Designing a nanobody against a DUF2087 domain-containing protein

The target is a DUF2087 domain-containing protein, or possibly one domain of it. Its modelled binding site spans helices, strands and loops, and mixes acidic, polar and nonpolar side chains.

Target sequence: MTKSITDFQDEHGRITGWPSDRRVAHQQAILHHLRGLFESGVAYGRAEVERLLADHTTLEDPTILIPELVEGDYLATDGQTYWRADSRPGSPSAEPRG

Starting binder, a 126-residue nanobody: QVQLQESGGGLVQAGGSLTLSCAVSGLISSIGKVGWFRQAPGKEREFVAAISLSTPNTYYTDSVKGRFTISRDNAKNTVFLQMNSLKPEDTAVYYCAAADIYNTRIRKLSPSELYWGQGTQVTVSS

Predicted structure:
Amino acid sequence: MTKSITDFQDEHGRITGWPSDRRVAHQQAILHHLRGLFESGVAYGRAEVERLLADHTTLEDPTILIPELVEGDYLATDGQTYWRADSRPGSPSAEPRG
Amino acid sequence: QVQLQESGGGLVQAGGSLTLSCAVSGLISSIGKVGWFRQAPGKEREFVAAISLSTPNTYYTDSVKGRFTISRDNAKNTVFLQMNSLKPEDTAVYYCAAADIYNTRIRKLSPSELYWGQGTQVTVSS
């Protein structure tokens, strides 16, 4: 059962806080929600990931979420590029991705 | 039901290398992350490294970065920890651990939330 994150959202749905490690289930629910910012099959650079998180949170430092998204396997990375963990960006040249 | 079996431990001189293996069996489809913890005498068990079973993501504790490499085979049934440039401080029992696909932040889980192997001893002599 997924925890409600409403207490961590403003009226525009932006994440307003990162709960402490005493609330790991709320952390998980927030990360699951933030995964939705990323399109399946699209490759992102670090700066674009930072911008997406900054646009959808009110945190002072939204980059604290990047290691959490990666550790939770919501984002995958090779150290340079990030992508949504349900698919790897790119494929053989015959299969374009949106 | 998941079973983990470690192998590859032993005695090695400082500066040497060892490769640890963790064979994963049982309901493997329920597992999303495999990692290594270690416990030195008189210390708490500590995280060493982990690898995702569905992404290329790897994670290392700071003290092993650049020296240890975690990897897995193509069948995803065996996870390896290559340990290079070993130091006496690396002496410990090394445990393989596995996390459920629903919560793979393995460092945030209590020991009772993980599957564990029985451990393999690594001893690094000076």

All structures and outcomes here are model predictions, not experimental results. Numbering runs sequentially along each chain instead of following an antibody scheme. Each variant is made from, and compared with, the best design so far, called the parent.

1. Is the N57R variant predicted to improve on the parent? No, it is a large step backward. In CDR2, Asn57 hydrogen-bonds to target Asp73 and to the target backbone at Val70, Leu75 and Thr77. With arginine, the binder cannot be placed reliably. The long side chain probably cannot reproduce the small amide's close-range bonds.

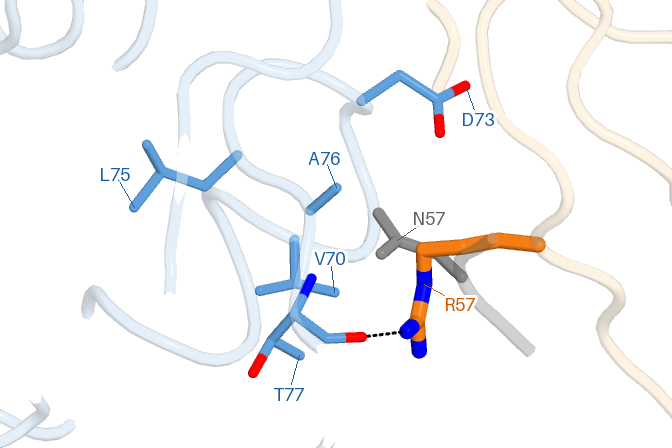
N57R near Val70, Asp73, Leu75, Ala76 and Thr77, with the old side chain gray, the new one orange and these target residues blue. Here and below, any dashes link polar atoms that lie close in one sampled model; the discussion ignores those that don't recur across predictions.

2. Is predicted binding gained or reduced with Y59K? Gained, and this variant becomes the parent. Tyr59 in CDR2 lies against target Val70 and Glu71 and hydrogen-bonds to target Asp73 and the Val70 backbone. Lys59 keeps only the contact with Glu71. A positive charge may suit this acidic patch well enough to outweigh the lost bonds.

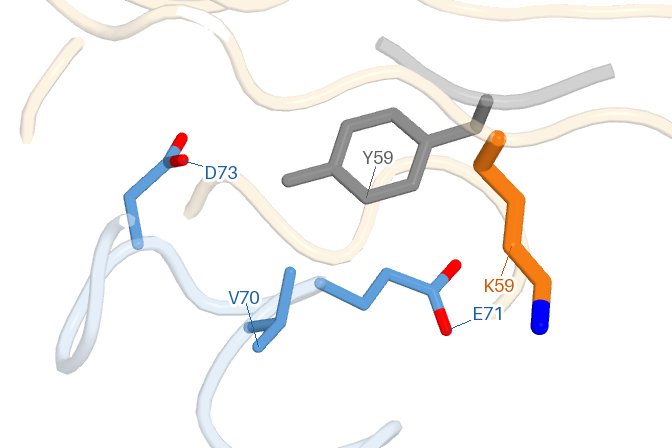
Y59K beside target Val70, Glu71 and Asp73.

3. Is the variant with N103D and I106T predicted to be better, worse or tied? Far worse. In CDR3, Asp103 rests against target Gln28, which Asn103 only grazes, while Thr106 gives up a marginal contact with target Glu71. Binder Lys108 trades packing against target Asp21 for a hydrogen bond to target Gln27. Added negative charge near an acidic surface may be responsible, but the two mutations are not separated.

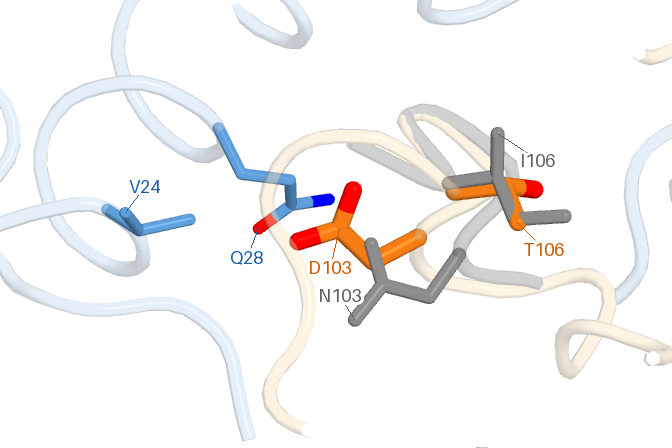
N103D and I106T with target Val24 and Gln28.

4. Do Y102E and K108L help or hurt predicted binding? They help, and both CDR3 mutations are carried forward. Position 102 loses its backbone hydrogen bond to target Gln28. Leu108 lies against target Asp21 and Val24 as the lysine does, without the salt bridge to Asp21. Binder Lys33, Asn57 and Arg105 gain packing, while Thr104 and Arg105 lose hydrogen bonds. The interface may settle more snugly, though neither mutation can claim the credit alone.

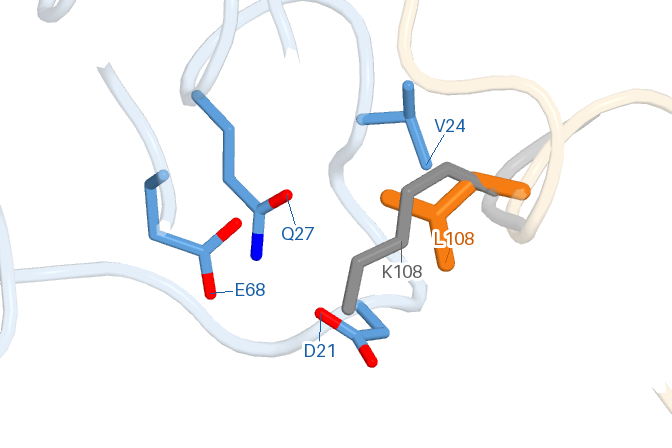
K108L with target Asp21, Val24, Gln27 and Glu68.

5. Is predicted binding preserved in the E113Q variant? Yes, it is essentially unchanged, and the parent stays. Neither side chain at this CDR3 position keeps a contact with the target, which probably explains why removing the charge matters so little.

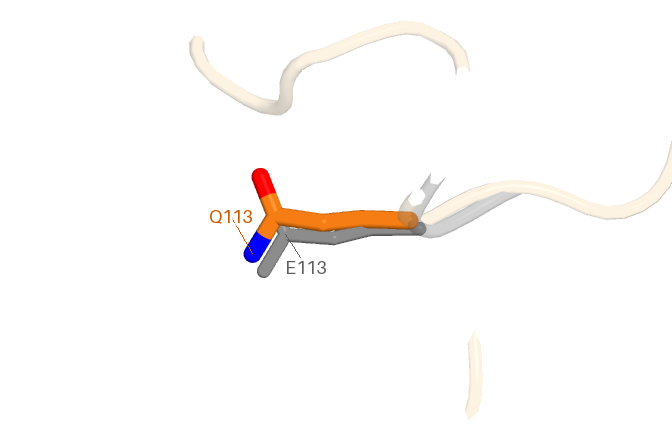
E113Q, with no target residue near enough to draw.

6. Can S54G, T55Q, P56S and L108A be regarded as beneficial for modelled binding? No, they are strongly detrimental, and no dependable pose emerges. In the parent, Ser54 skims target Asp73, Thr55 bonds to it and touches target Ala76 and Ala85, Pro56 sits against target Trp83, and Leu108 covers target Asp21 and Val24. A more flexible CDR2 and less nonpolar surface could both contribute.

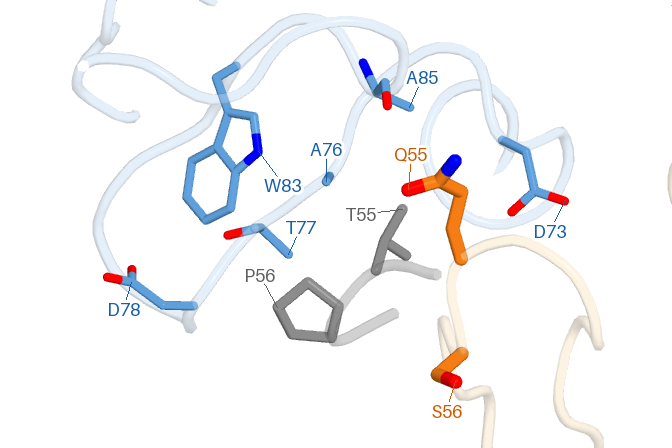
T55Q and P56S near target Asp73, Ala76, Trp83 and Ala85.

7. Is R107N expected to be an improvement on the parent? No, it is a major setback. Arg107 in CDR3 forms salt bridges with target Asp21, Glu68 and Glu71, whereas Asn107 hardly reaches Glu71. Binder Thr55 also loses its bond to target Asp73. This acidic cluster appears to need a long, positive side chain.

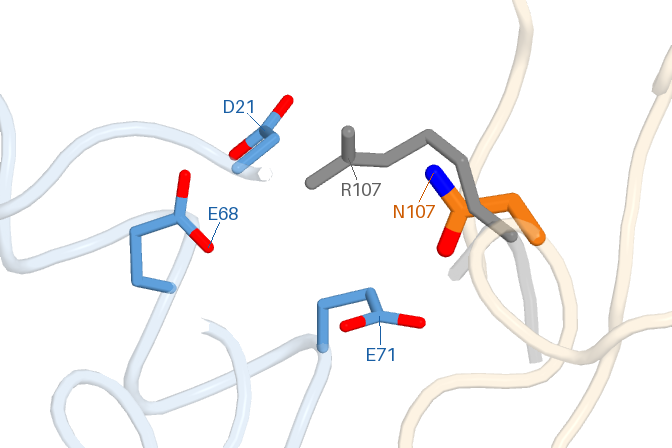
R107N with target Asp21, Glu68 and Glu71.

8. Does computed binding rise or fall with N103M? Neither, so the parent is retained. In this parent, Asn103 bonds to the target backbone at Gly72 and Asp73, touches target Tyr74 and bonds through its own backbone to target Gln28. Met103 has no lasting contact. The contacts do not explain the tie, which suggests that they are dispensable.

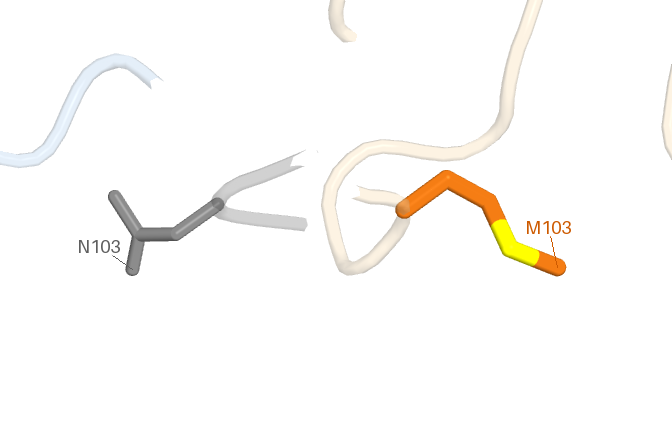
N103M, with the old binder laid onto the new pose and no target residue near enough to draw.

9. Better, worse or a tie: what is predicted for S52K? Much worse. Ser52 in CDR2 hydrogen-bonds to target Asp73. Lys52 forms a salt bridge there, but binder Thr55 and Asn57 lose their bonds to that aspartate, and Lys33 loses its packing against it. Despite new packing by binder Pro56 and Thr104, the bulkier residue seems to disrupt more than it adds.

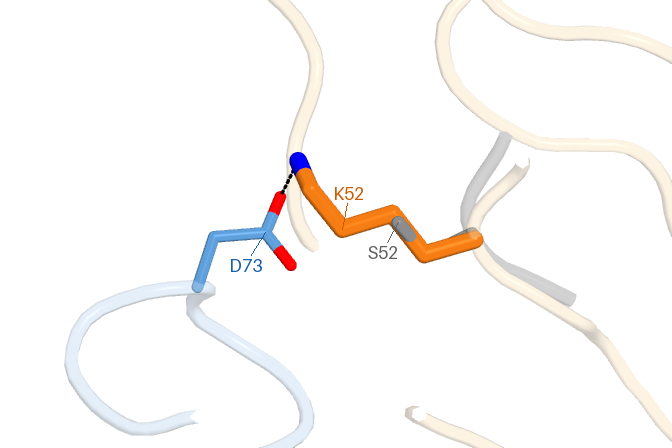
S52K beside target Asp73.

10. Are G32N, S54R, D100T and T104S predicted to help or hurt? They help, and all four enter the parent. Binder positions 32 and 100 have no stable target contact before or after, position 54 loses a faint touch on target Asp73, and position 104 still just brushes target Gln28, Glu71 and Gly72. Direct contacts do not explain the gain. A more positive net charge is one possibility.

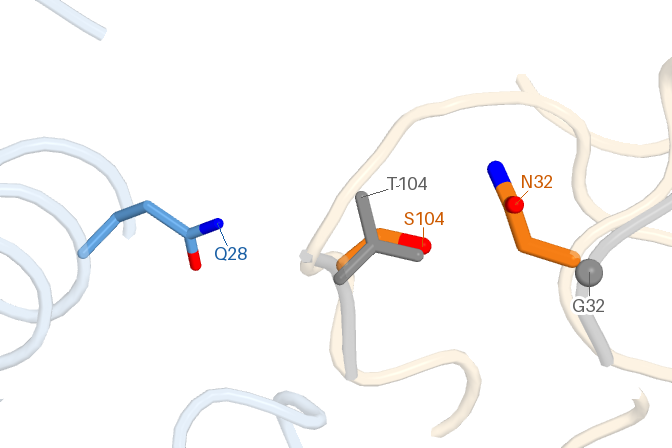
T104S and G32N with target Gln28.

11. Does modelled binding hold up with R54K and N57R? No, it is reduced. Position 54 stays off the target. Arg57 leans on target Val70 and Thr77 but makes none of the asparagine's hydrogen bonds, and binder Lys33 and Pro56 lose packing against target Asp73 and Trp83, respectively. Since N57R also hurts alone, it is the likelier cause.

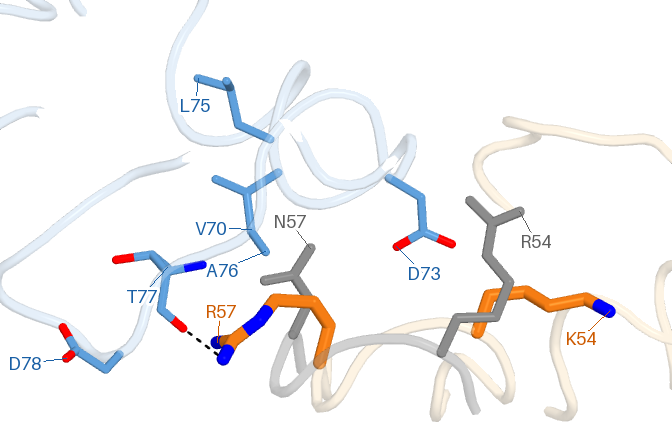
N57R and R54K near target Val70, Asp73, Leu75 and Thr77.

12. Are R54S, T55L, K59Y and R105S expected to benefit target engagement? No, they are highly detrimental. Arg105 bridges to target Glu68, bonds to Gln27 and lies across Leu31, Glu71 and Gly72; Ser105 retains only Glu71. Tyr59 lacks the salt bridge that Lys59 now makes with target Glu71, and binder positions 52 and 55 stop bonding to target Asp73. Any of these losses could contribute.

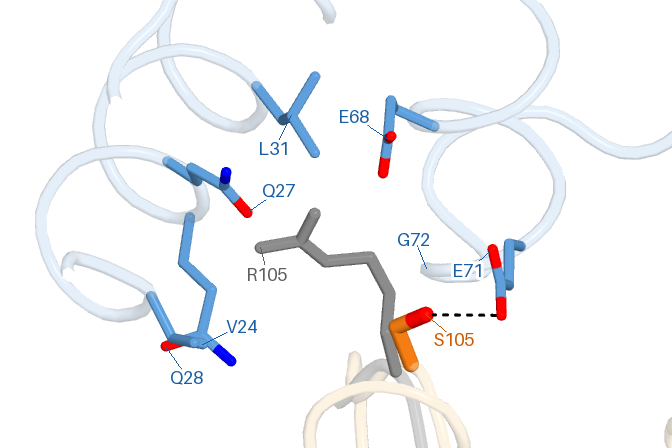
R105S with target Gln27, Leu31, Glu68, Glu71 and Gly72.

13. Is a variant carrying R54T, R105K, R107D and L108M predicted to surpass the parent? No, it falls far behind. Thr54 makes no lasting contact. Lys105 keeps the bridge to target Glu68 but loses target Gln27, Leu31 and Gly72, and Met108 loses target Val24. Asp107 abandons the acidic cluster altogether, plausibly through repulsion, although its share of the damage is not isolated.

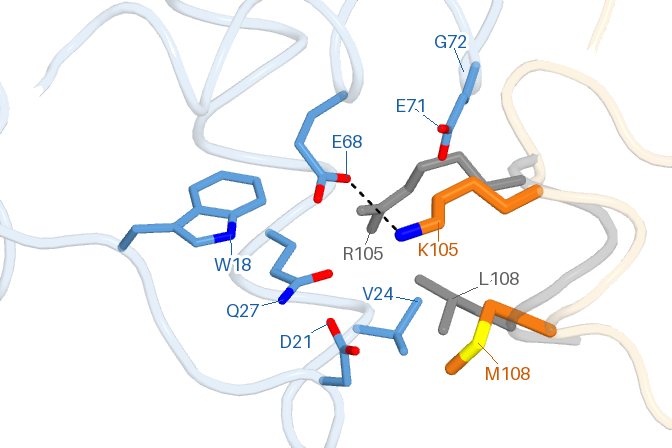
R105K and L108M near target Asp21, Val24, Gln27, Glu68 and Glu71.

14. Is predicted binding gained or reduced with N103D and L108P? Sharply reduced. Position 103 shifts from target Gly72, Asp73 and Tyr74 to target Gln28, and Pro108 leaves target Asp21 and Val24. New hydrogen bonds from binder Asn32, Lys33 and Ser104 do not compensate. The negative charge may be unwelcome, and proline may distort CDR3.

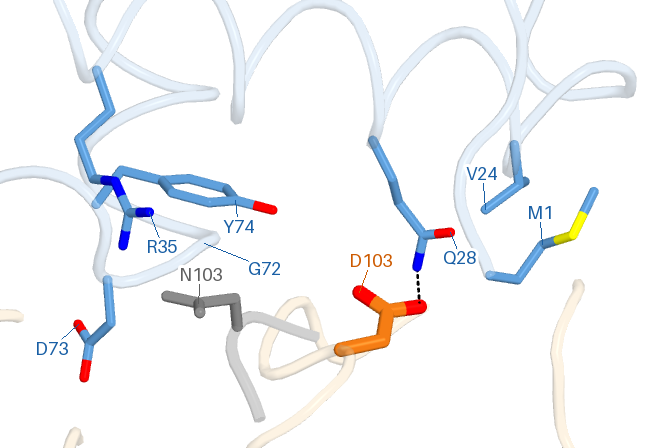
N103D near target Gln28, Gly72, Asp73 and Tyr74.

15. Does the prediction for N103D with R107N come out better, worse or tied? Worse, by a wide margin. Asp103 only grazes target Gln28, and Asn107 forfeits the arginine's salt bridges. Binder Lys33, Thr55 and Leu108 lose contacts too. R107N is very damaging alone, so this variant says little about the aspartate.

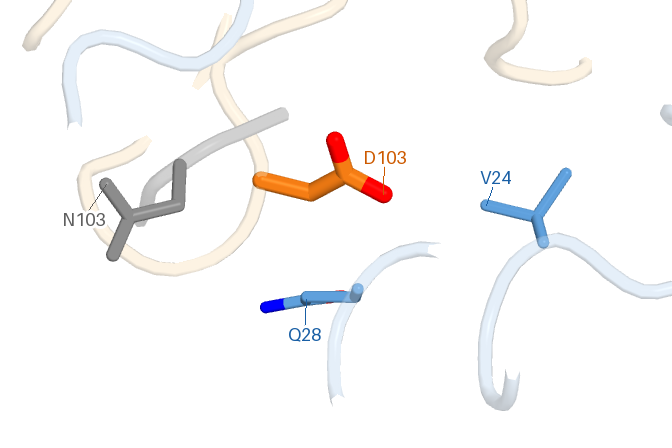
N103D with target Val24 and Gln28, the old binder laid onto the new pose.

16. Do R54S and N103Y help or hurt computed binding? Neither, and the parent is kept. Tyr103 exchanges the asparagine's bonds to the target backbone for a hydrogen bond to target Arg35, and rests against target Asp73 and Tyr74. Ser54 skims Asp73, while binder Thr55 loses target Ala85. As with methionine, position 103 seems to tolerate a larger neutral residue.

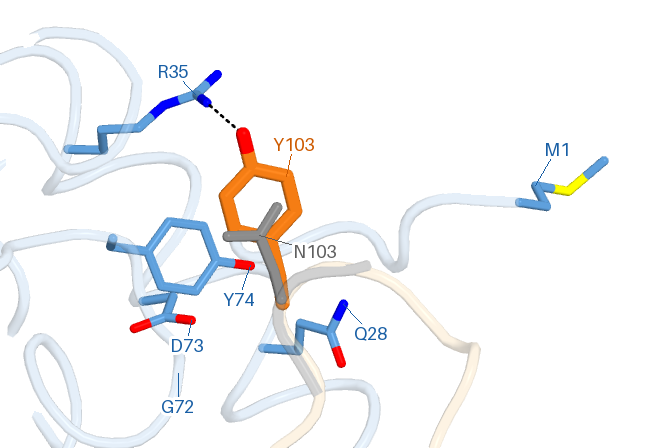
N103Y near target Arg35, Gly72, Asp73 and Tyr74.

17. Is predicted binding preserved with S52R and R54H? No, it is reduced. His54, like Arg54, stays clear of the target. Arg52 forms a salt bridge with target Asp73, but binder Lys33 loses packing there, and Thr55 loses both its Asp73 bond and its contact with target Ala85. The resemblance to S52K suggests crowding around the aspartate.

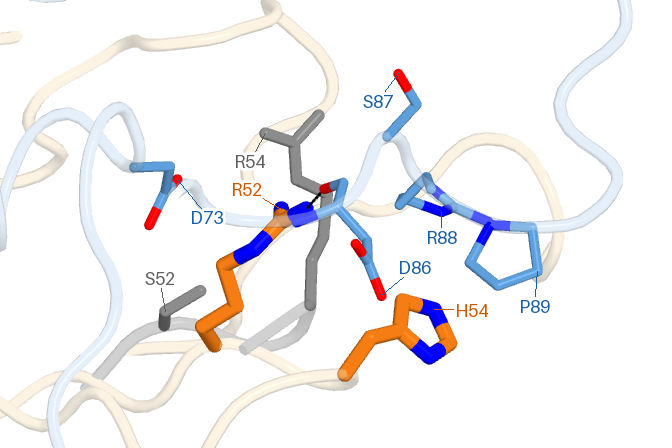
S52R and R54H with target Asp73 and Asp86 through Pro89.

18. Can K59Y, E102L, N103Y and S104I be considered beneficial for modelled binding? No, they are very detrimental. Tyr59 touches target Glu71 without the lysine's salt bridge, and Tyr103 again reaches target Arg35, Asp73 and Tyr74. Leu102 and Ile104 make little or no contact, much like their predecessors. Reversing the helpful Y59K probably contributes, but the contacts do not clearly account for so large a drop.

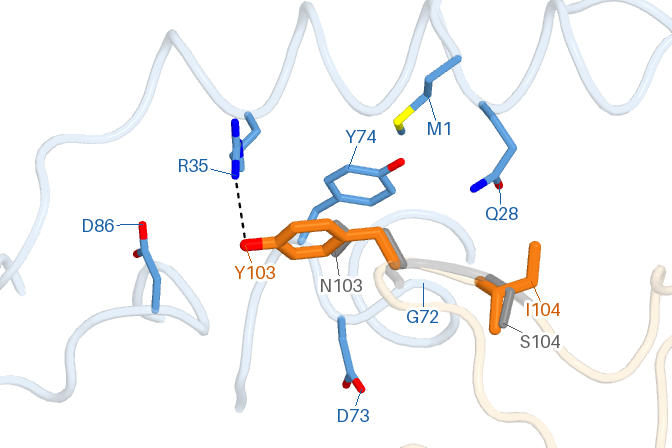
N103Y and S104I near target Gln28, Arg35, Gly72, Asp73 and Tyr74.

The best design is variant 10, which carries G32N, S54R, Y59K, D100T, Y102E, T104S and K108L. It is predicted to bind far better than the starting nanobody, and its interface is modelled with confidence.

Final sequence: QVQLQESGGGLVQAGGSLTLSCAVSGLISSINKVGWFRQAPGKEREFVAAISLRTPNTKYTDSVKGRFTISRDNAKNTVFLQMNSLKPEDTAVYYCAAATIENSRIRLLSPSELYWGQGTQVTVSS

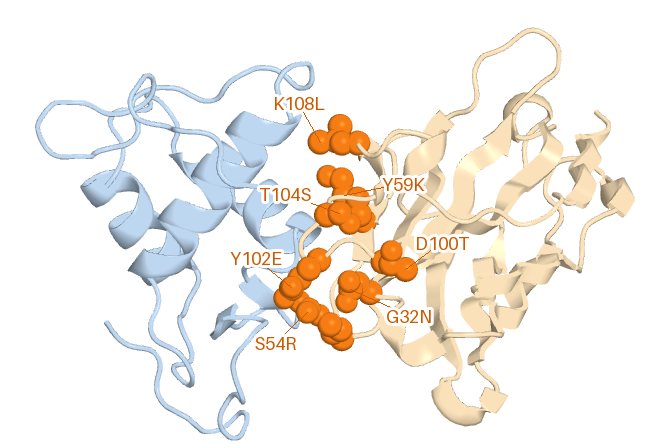
The whole final complex, with the target pale blue, the binder pale orange and side chains that differ from the start as orange spheres.

For this target, the predictions favor long, positive side chains facing its acidic residues. Binder Arg107 reaches target Asp21, Glu68 and Glu71, and Lys59 pairs with Glu71; single mutations support both choices. Arg105 combines a bridge to target Glu68 with broad packing, although it is changed only alongside other positions.

Around target Asp73, they favor compact hydrogen-bonding residues, namely binder Ser52, Thr55 and Asn57, next to the salt bridge from Lys33. Asn57 also grips the target backbone. The best model adds nonpolar contact from Pro56 on target Trp83 and from Leu108 on target Val24. Binder position 103 accepts asparagine, methionine or, in one combination, tyrosine.

The predictions argue against lysine or arginine at binder position 52, arginine at 57, and loss of the positive charge at 107. Aspartate at 103 is suspect, though never tested alone. Positive charge appears to pay where it fits without displacing the hydrogen bonds of its neighbors.